Mutations at the interface of a nanobody with a bacterial DUF3303 protein

The target is a bacterial protein containing a DUF3303 domain. Its site combines helix, strand and loop, with charged side chains lying beside hydrophobic ones. The binder is a nanobody (VHH) of 116 residues. All structures and binding outcomes described here come from computation, and none has been measured.

Target sequence: MGLVVAPVLKGMEEEWKNWILKMKGEKKKDWDELNKRYSLTRHDVWAVETPNGLMAVVLHEGPGAESFMHDVAVSDHPIDILMKENIEKCHGMDMNAPPSGPMPEKLI

Starting nanobody: EVQLVESGGGLVQAGGSLGLSCSASGLIFSLVMMGWYRQAPGKQREFVARILRSGRAYYADTVKGRFTISRDNAKNTVYLQMNSLKPEDTAVYYCSSQDENYIDYWGQGTLVTVSS

Predicted structure:
Amino acid sequence: MGLVVAPVLKGMEEEWKNWILKMKGEKKKDWDELNKRYSLTRHDVWAVETPNGLMAVVLHEGPGAESFMHDVAVSDHPIDILMKENIEKCHGMDMNAPPSGPMPEKLI
Amino acid sequence: EVQLVESGGGLVQAGGSLGLSCSASGLIFSLVMMGWYRQAPGKQREFVARILRSGRAYYADTVKGRFTISRDNAKNTVYLQMNSLKPEDTAVYYCSSQDENYIDYWGQGTLVTVSS
């Protein structure tokens, strides 16, 4: 299981939301296939408005969840490349580098 | 205390070029992403370019192919080279970063005026 909490950078809110809507709609089959390729039984994306801006909360569950962020970062699959580019552009997250802050701790 | 200080703004004619720089202090520069935003009078601040700590860069569609972001970790400095400038590029340009607690930092801005 993996939980990702990442801000959506200022000025990127509409681009990030449009990407998510695209995955819900015209690229739904690509999204479902991605989840099968990585053995994800859940891949949920939440948007949370906070005083400091928009936050993305993403839950990965399944046999492939723990390694998913690493595995997708090194993938050559076209949809995985688009996902990586969206994450890097909209969150500023370098997917091939160690996290810059602490990972969420599961308490229960 | 994090400080971001832009420089290099000025008046330039359309079709010309201008280089901006931003010096950063109070950050571990090699571990953060850096970015440039701009704000024209009466408009919202908009994204221009971002450079990840790996050196991978992303651009707004309106500047892609004309602007180049780069970084020098030894000097704690990020650069924006602006070529083929248009009057629409007139704005205050802001340097940006975000720390590990998701706090955004902004410079004071440097004015770029592109005359026709």
């Amino acid at each position: 299981m993996g939980l990702v909490v990442a801000p959506v950078l200022k000025g990127m809110e509409e681009e990030w939301k449009n990407w998510i809507l695209k995955m819900k709609g015209e690229k739904k089959k690509d999204w479902d296939e991605l989840n099968k390729r990585y053995s994800l039984t859940r891949h949920d994306v939440w948007a949370v408005e906070t005083p400091n801006g928009l936050m993305a909360v993403v839950l990965h569950e399944g046999p492939g969840a723990e390694s998913f962020m690493h595995d997708v970062a090194v993938s050559d699959h076209p949809i995985d490349i688009l996902m990586k580019e969206n994450i890097e552009k909209c969150h500023g997250m370098d997917m091939n580098a160690p996290p810059s802050g602490p990972m969420p701790e599961k308490l229960i | 205390e994090v400080q971001l200080v832009e420089s290099g703004g000025g008046l330039v004619q359309a079709g010309g070029s201008l280089g901006l720089s931003c010096s950063a202090s109070g950050l571990i520069f090699s571990l953060v992403m850096m970015g440039w935003y701009r704000q024209a009078p009466g408009k919202q601040r908009e994204f221009v370019a971002r450079i990840l700590r790996s050196g991978r860069a992303y651009y707004a569609d309106t500047v892609k192919g004309r602007f180049t972001i780069s970084r020098d970790n030894a000097k704690n400095t990020v650069y924006l080279q602006m070529n083929s400038l248009k009057p629409e590029d007139t704005a205050v340009y802001y340097c940006s970063s975000q720390d590990e607690n998701y706090i955004d930092y902004w410079g004071q801005g440097t004015l770029v005026t592109v005359s026709s």

Numbering runs sequentially along each chain, without an antibody scheme. In the starting model, the binder's CDR2 lies against the target's Glu85, Glu88, Lys89 and the loop around Asp94. CDR3 reaches the target's Val5, Pro7 and Ser100, while CDR1 and framework residues meet its Leu9, Lys10 and Met12. Each round mutates the binder and compares the result with the parent, the best design so far.

Round 1 tests p.Tyr58Phe in CDR2, and computed binding goes down sharply. The parent's tyrosine packs against the target's helical Glu85, Glu88 and Lys89 and hydrogen-bonds to Glu88. Phenylalanine lacks the hydroxyl for that bond, but the variant has no reliable pose in which to check this explanation.

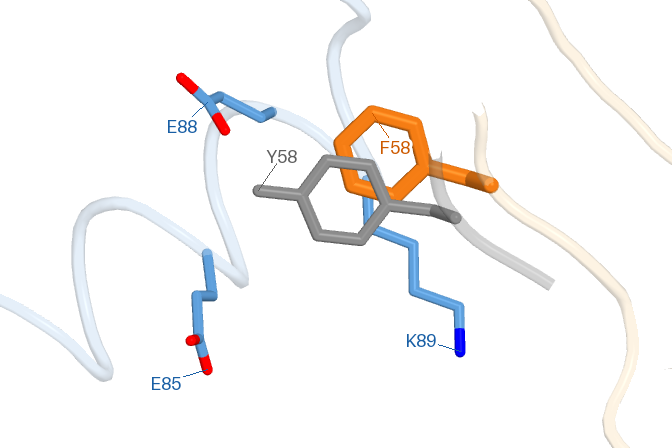
The p.Tyr58Phe mutation beside target Glu85, Glu88 and Lys89, with the old side chain gray, the new one orange and target residues blue. In every panel, a dashed line is a polar contact in that particular model; some don't hold up in repeat predictions, and the text doesn't count them.

In round 2, p.Tyr58His is expected to reduce affinity. Histidine still touches and hydrogen-bonds to the target's Glu88, but no longer packs on Glu85 or Lys89. Elsewhere a little packing is gained, while binder Arg53 and Ser54 lose their hydrogen bonds to target Pro98 and Asp94. A bond to Glu88 alone appears insufficient.

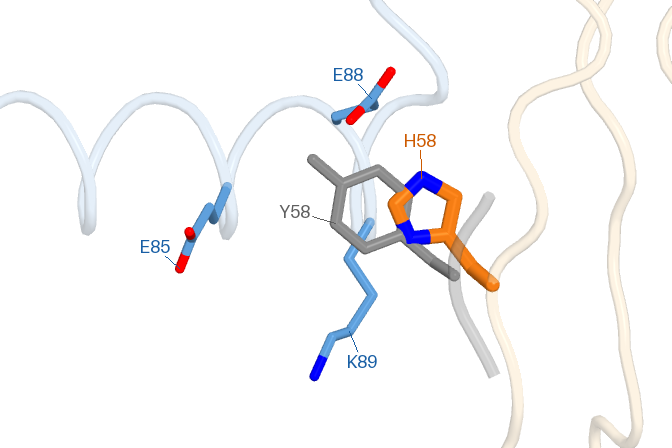
The p.Tyr58His mutation with target Glu85, Glu88 and Lys89.

Round 3 introduces p.Arg50Thr in CDR2, which outperforms the parent in silico. Arginine packs on the target's Leu9 and hydrogen-bonds to the Lys89 backbone, whereas threonine only grazes Leu9. These lost contacts do not explain the gain, though removing a bulky cation from beside a leucine and a lysine may help. The variant becomes the parent.

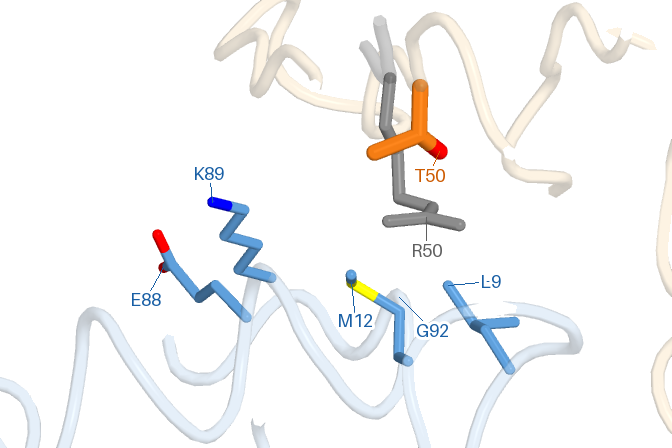
The p.Arg50Thr mutation with target Leu9, Met12, Glu88, Lys89 and Gly92.

With p.Leu52Thr, also in CDR2, round 4 comes out behind in the prediction. Leucine rests on the target's Glu88 and Gly92. Threonine keeps Glu88 and adds packing and a hydrogen bond with Asp94, but leaves Gly92. The new polar contact apparently cannot replace the fit of leucine.

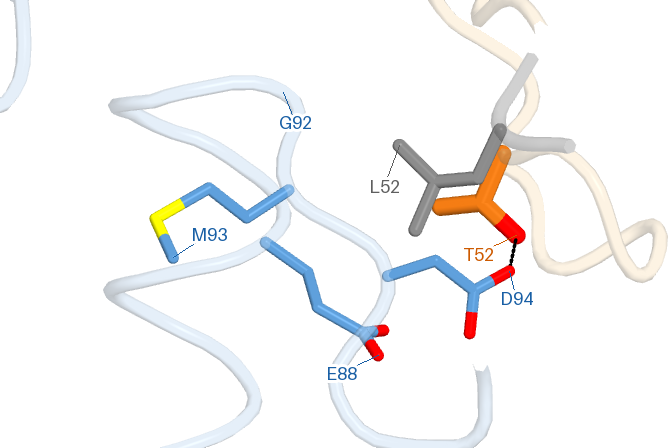
The p.Leu52Thr mutation with target Glu88, Gly92, Met93 and Asp94.

Round 5, p.Leu52Phe, is predicted to diminish binding greatly. No dependable pose emerges. A rigid ring may be too large for the space leucine occupies against the target's Glu88 and Gly92.

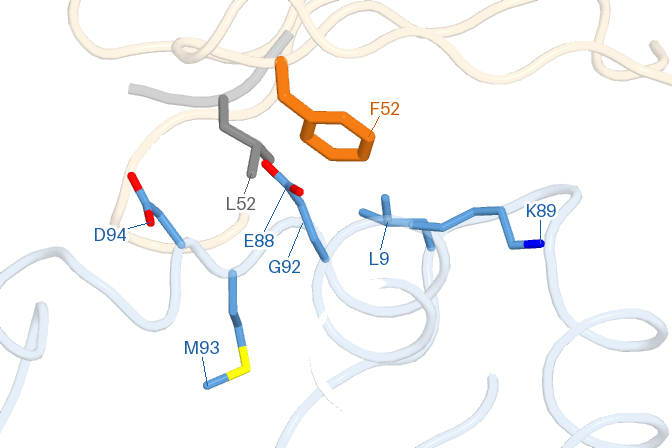
The p.Leu52Phe mutation with target Leu9, Glu88, Lys89, Gly92, Met93 and Asp94.

In round 6, p.Leu31Gly in CDR1 leaves computed binding essentially unchanged. Neither residue makes a lasting contact with the target, which probably explains why the side chain can be removed. The parent is retained.

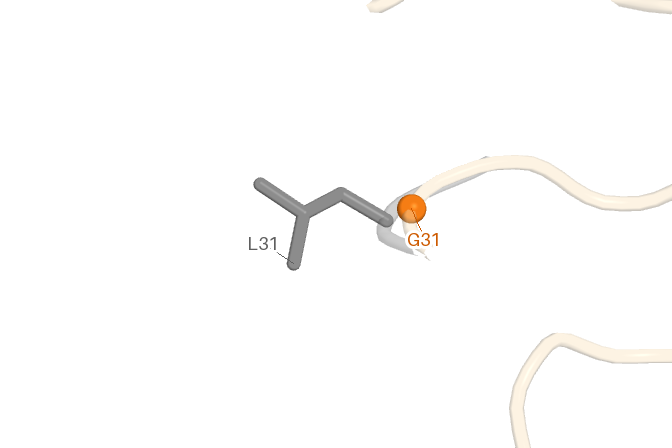
The p.Leu31Gly mutation, with no target residue near enough to be drawn.

Round 7 makes p.Tyr102Phe in CDR3, and the variant is level with the parent in silico. The hydrogen bond to the target's Val5 backbone disappears, but the ring stays on Pro7, and binder Asp104 adds packing against target Lys10. The hydroxyl thus seems dispensable. The mutation is not carried forward.

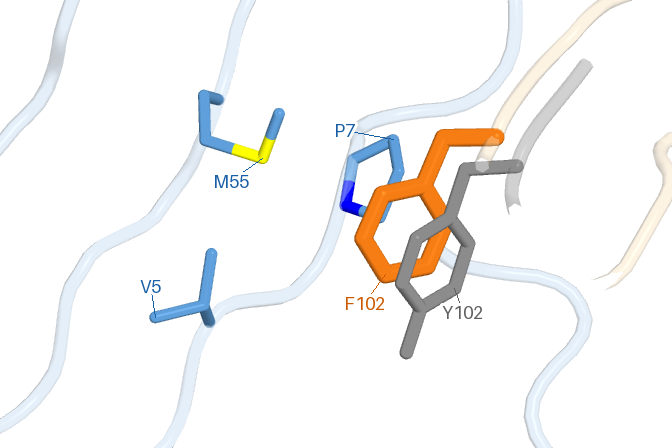
The p.Tyr102Phe mutation with target Val5, Pro7 and Met55.

For p.Leu52Tyr in round 8, computed binding falls steeply. As with phenylalanine, the complex cannot be modelled with confidence. A hydroxyl does not rescue the ring, consistent with limited room beside the target's Glu88 and Gly92.

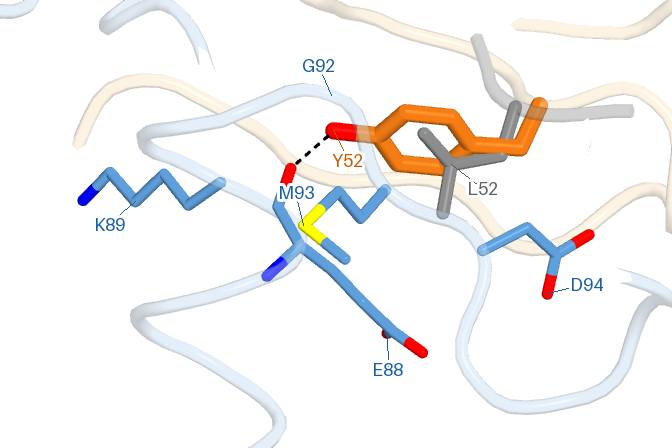
The p.Leu52Tyr mutation with target Glu88, Lys89, Gly92, Met93 and Asp94.

Round 9 tries p.Leu52Arg, which underperforms by a wide margin in silico. Arginine could in principle pair with the target's Glu88 or Asp94, yet no convincing pose results. Leucine's compact shape probably matters more here than complementary charge.

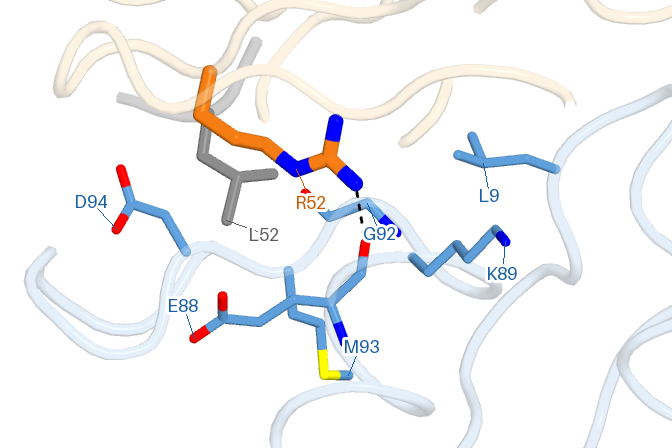
The p.Leu52Arg mutation with target Leu9, Glu88, Lys89, Gly92, Met93 and Asp94.

In round 10, the CDR2 mutation p.Arg56Leu is expected to reduce affinity. Arginine forms salt bridges with the target's Glu85 and Glu88, whereas leucine merely brushes Glu88. A sizeable hydrophobic side chain may be poorly suited to this acidic surface.

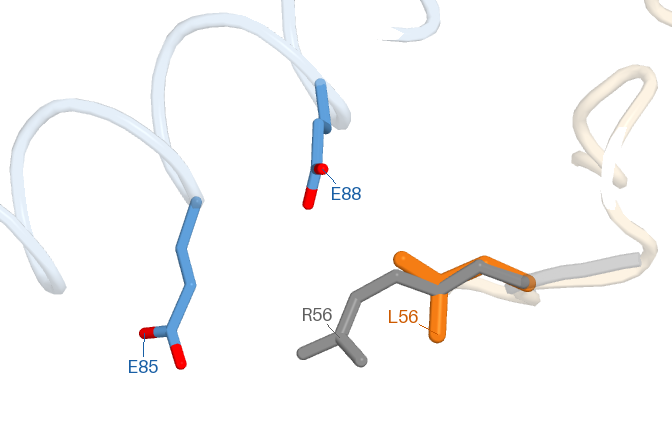
The p.Arg56Leu mutation with target Glu85 and Glu88.

Round 11, p.Ser54Asn in CDR2, comes out far behind in the prediction. Serine hydrogen-bonds to the target's Asp94 through both backbone and side chain. Asparagine can also form hydrogen bonds, but the variant has no trustworthy pose, perhaps because the larger group obstructs the backbone's close approach.

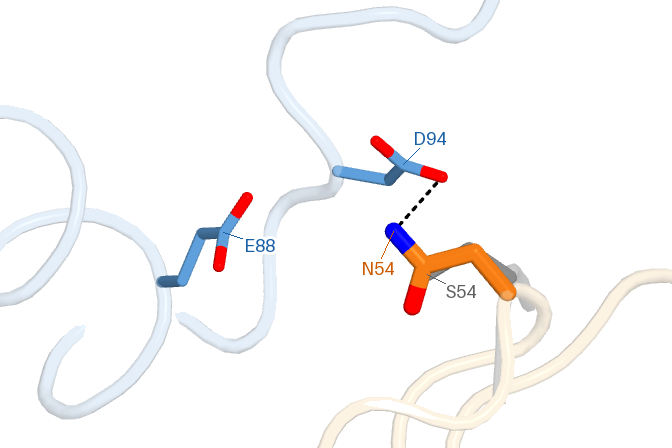
The p.Ser54Asn mutation with target Glu88 and Asp94.

In round 12, p.Tyr58Pro is predicted to diminish binding severely, and the pose is uncertain. Proline cannot reproduce tyrosine's hydrogen bond to the target's Glu88 or its broad packing on Glu88 and Lys89. It may also distort the binder's backbone.

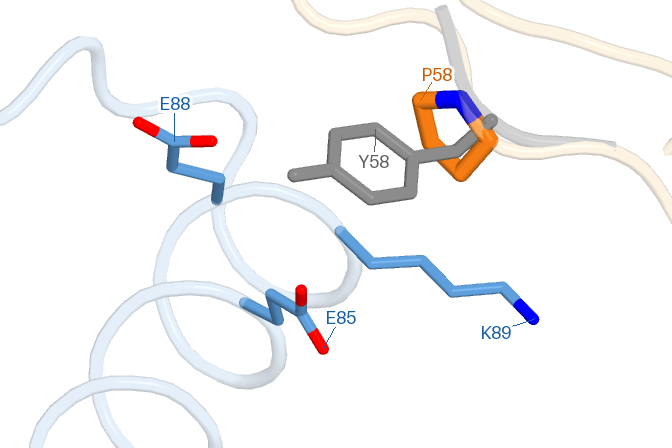
The p.Tyr58Pro variant laid onto the earlier design's pose, with target Glu85, Glu88 and Lys89.

Round 13 brings p.Arg56Ala, with no appreciable change in predicted affinity. Alanine gives up the salt bridges to the target's Glu85 and Glu88 and scarcely reaches Glu88. Those bridges therefore seem to contribute little overall, and the setback with leucine more likely reflects leucine itself. The parent keeps its arginine.

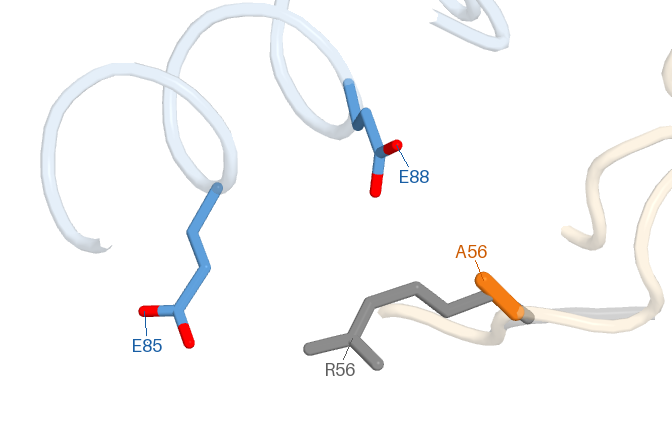
The p.Arg56Ala mutation with target Glu85 and Glu88.

Round 14 repeats p.Tyr58Phe, now in the parent carrying Thr50, and computed binding goes down, though less steeply than in round 1. The ring still packs on the target's Glu88 and Lys89, but the hydrogen bond to Glu88 is gone. Binder Tyr59 also loses its backbone bond to target Lys89, while binder Phe47 gains contact with target Gly11. Together with the histidine result, this suggests that position 58 needs both tyrosine's ring and its hydroxyl.

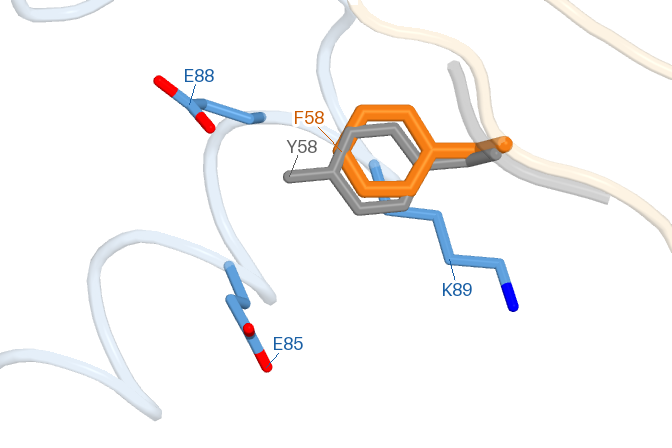
The p.Tyr58Phe mutation with target Glu85, Glu88 and Lys89.

In round 15, p.Ser54Gly is expected to enhance affinity. Glycine gives up the side-chain hydrogen bond to the target's Asp94 but preserves the backbone one. Binder Leu52 gains packing on target Met93, and binder Arg53 on Asp94 and Ala97. Removing the side chain plausibly lets the two loops settle together, which also fits the result with asparagine. This variant is the new parent.

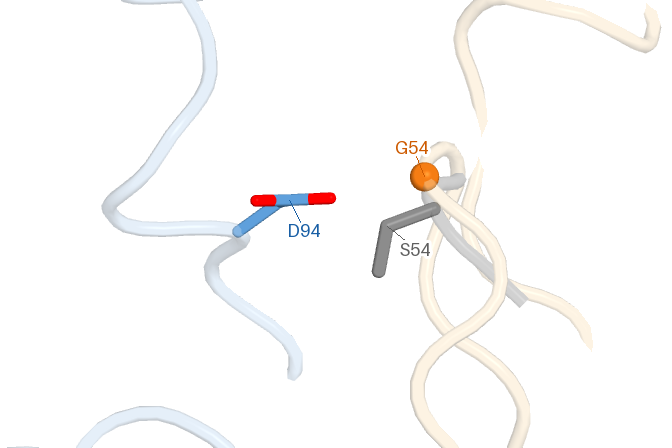
The p.Ser54Gly mutation with target Asp94.

Round 16 tests p.Leu52Ile, which underperforms in silico. Both isomers pack on the target's Glu88, Gly92, Met93 and Asp94, so the contacts do not account for the difference. Branching next to the backbone, which isoleucine shares with threonine, may fit less well.

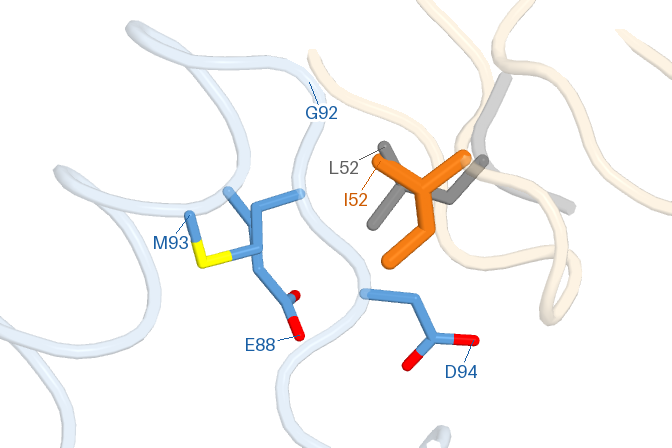
The p.Leu52Ile mutation with target Glu88, Gly92, Met93 and Asp94.

With p.Tyr102Trp in round 17, computed binding goes up. In this parent, tyrosine contacts only the target's Pro7. Tryptophan spreads across target Val5, Ala6, Pro7, Met55 and Pro102. Since phenylalanine made little difference, the gain probably comes from the larger ring covering more of this hydrophobic patch. The mutation is kept.

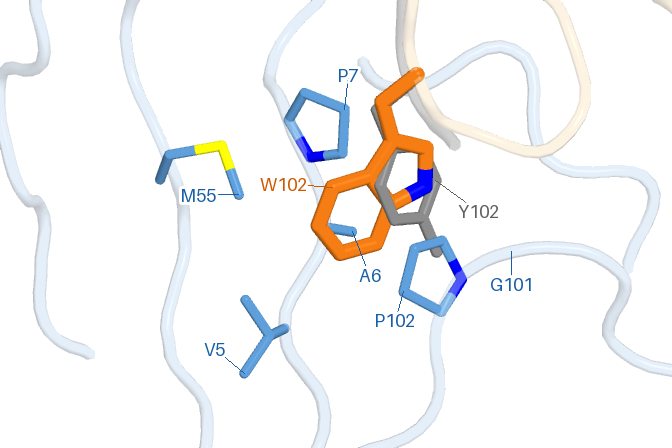
The p.Tyr102Trp mutation with target Val5, Ala6, Pro7, Met55, Gly101 and Pro102.

The best design overall is p.Arg50Thr + p.Ser54Gly + p.Tyr102Trp. It comes out far ahead of the starting nanobody in the prediction, and its interface is modelled with confidence.

Final nanobody: EVQLVESGGGLVQAGGSLGLSCSASGLIFSLVMMGWYRQAPGKQREFVATILRGGRAYYADTVKGRFTISRDNAKNTVYLQMNSLKPEDTAVYYCSSQDENWIDYWGQGTLVTVSS

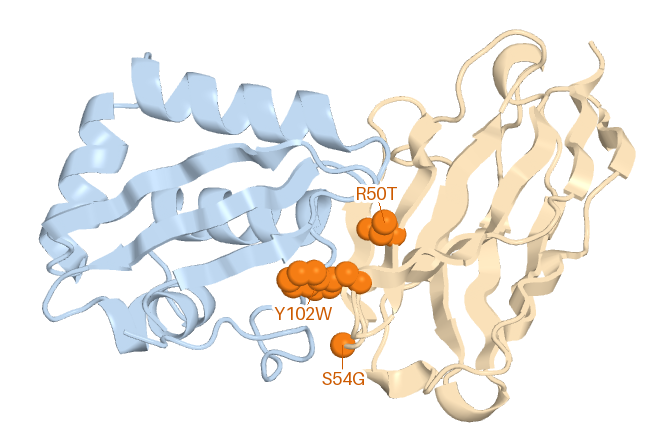
The whole final complex, with the target pale blue, the binder pale orange and side chains that differ from the start shown as orange spheres.

For this target, the predictions favor a closely fitted CDR2 and a large aromatic residue in CDR3. Binder position 58 prefers tyrosine, which lies along the target's helix and hydrogen-bonds to Glu88. Position 52 prefers leucine against the target's Glu88 and Gly92 to Asp94. Glycine at 54 offers a backbone bond to target Asp94, threonine is preferred to arginine at 50, and tryptophan at 102 covers the hydrophobic patch around target Pro7. Binder Met33, Tyr37, Phe47, Asp104 and Trp106 also contact the target's stretch from Leu9 to Met12, but their preferences are untested.

Position 31 tolerates glycine, and position 56 accepts arginine or alanine. The predictions argue against leucine at 56, asparagine at 54, and phenylalanine, histidine or proline at 58. At 52 they disfavor threonine and isoleucine and, more strongly, aromatic rings and arginine. Overall, fit and packing appear to count for more than additional polar contacts, with the hydroxyl of binder Tyr58 the clearest polar group to preserve.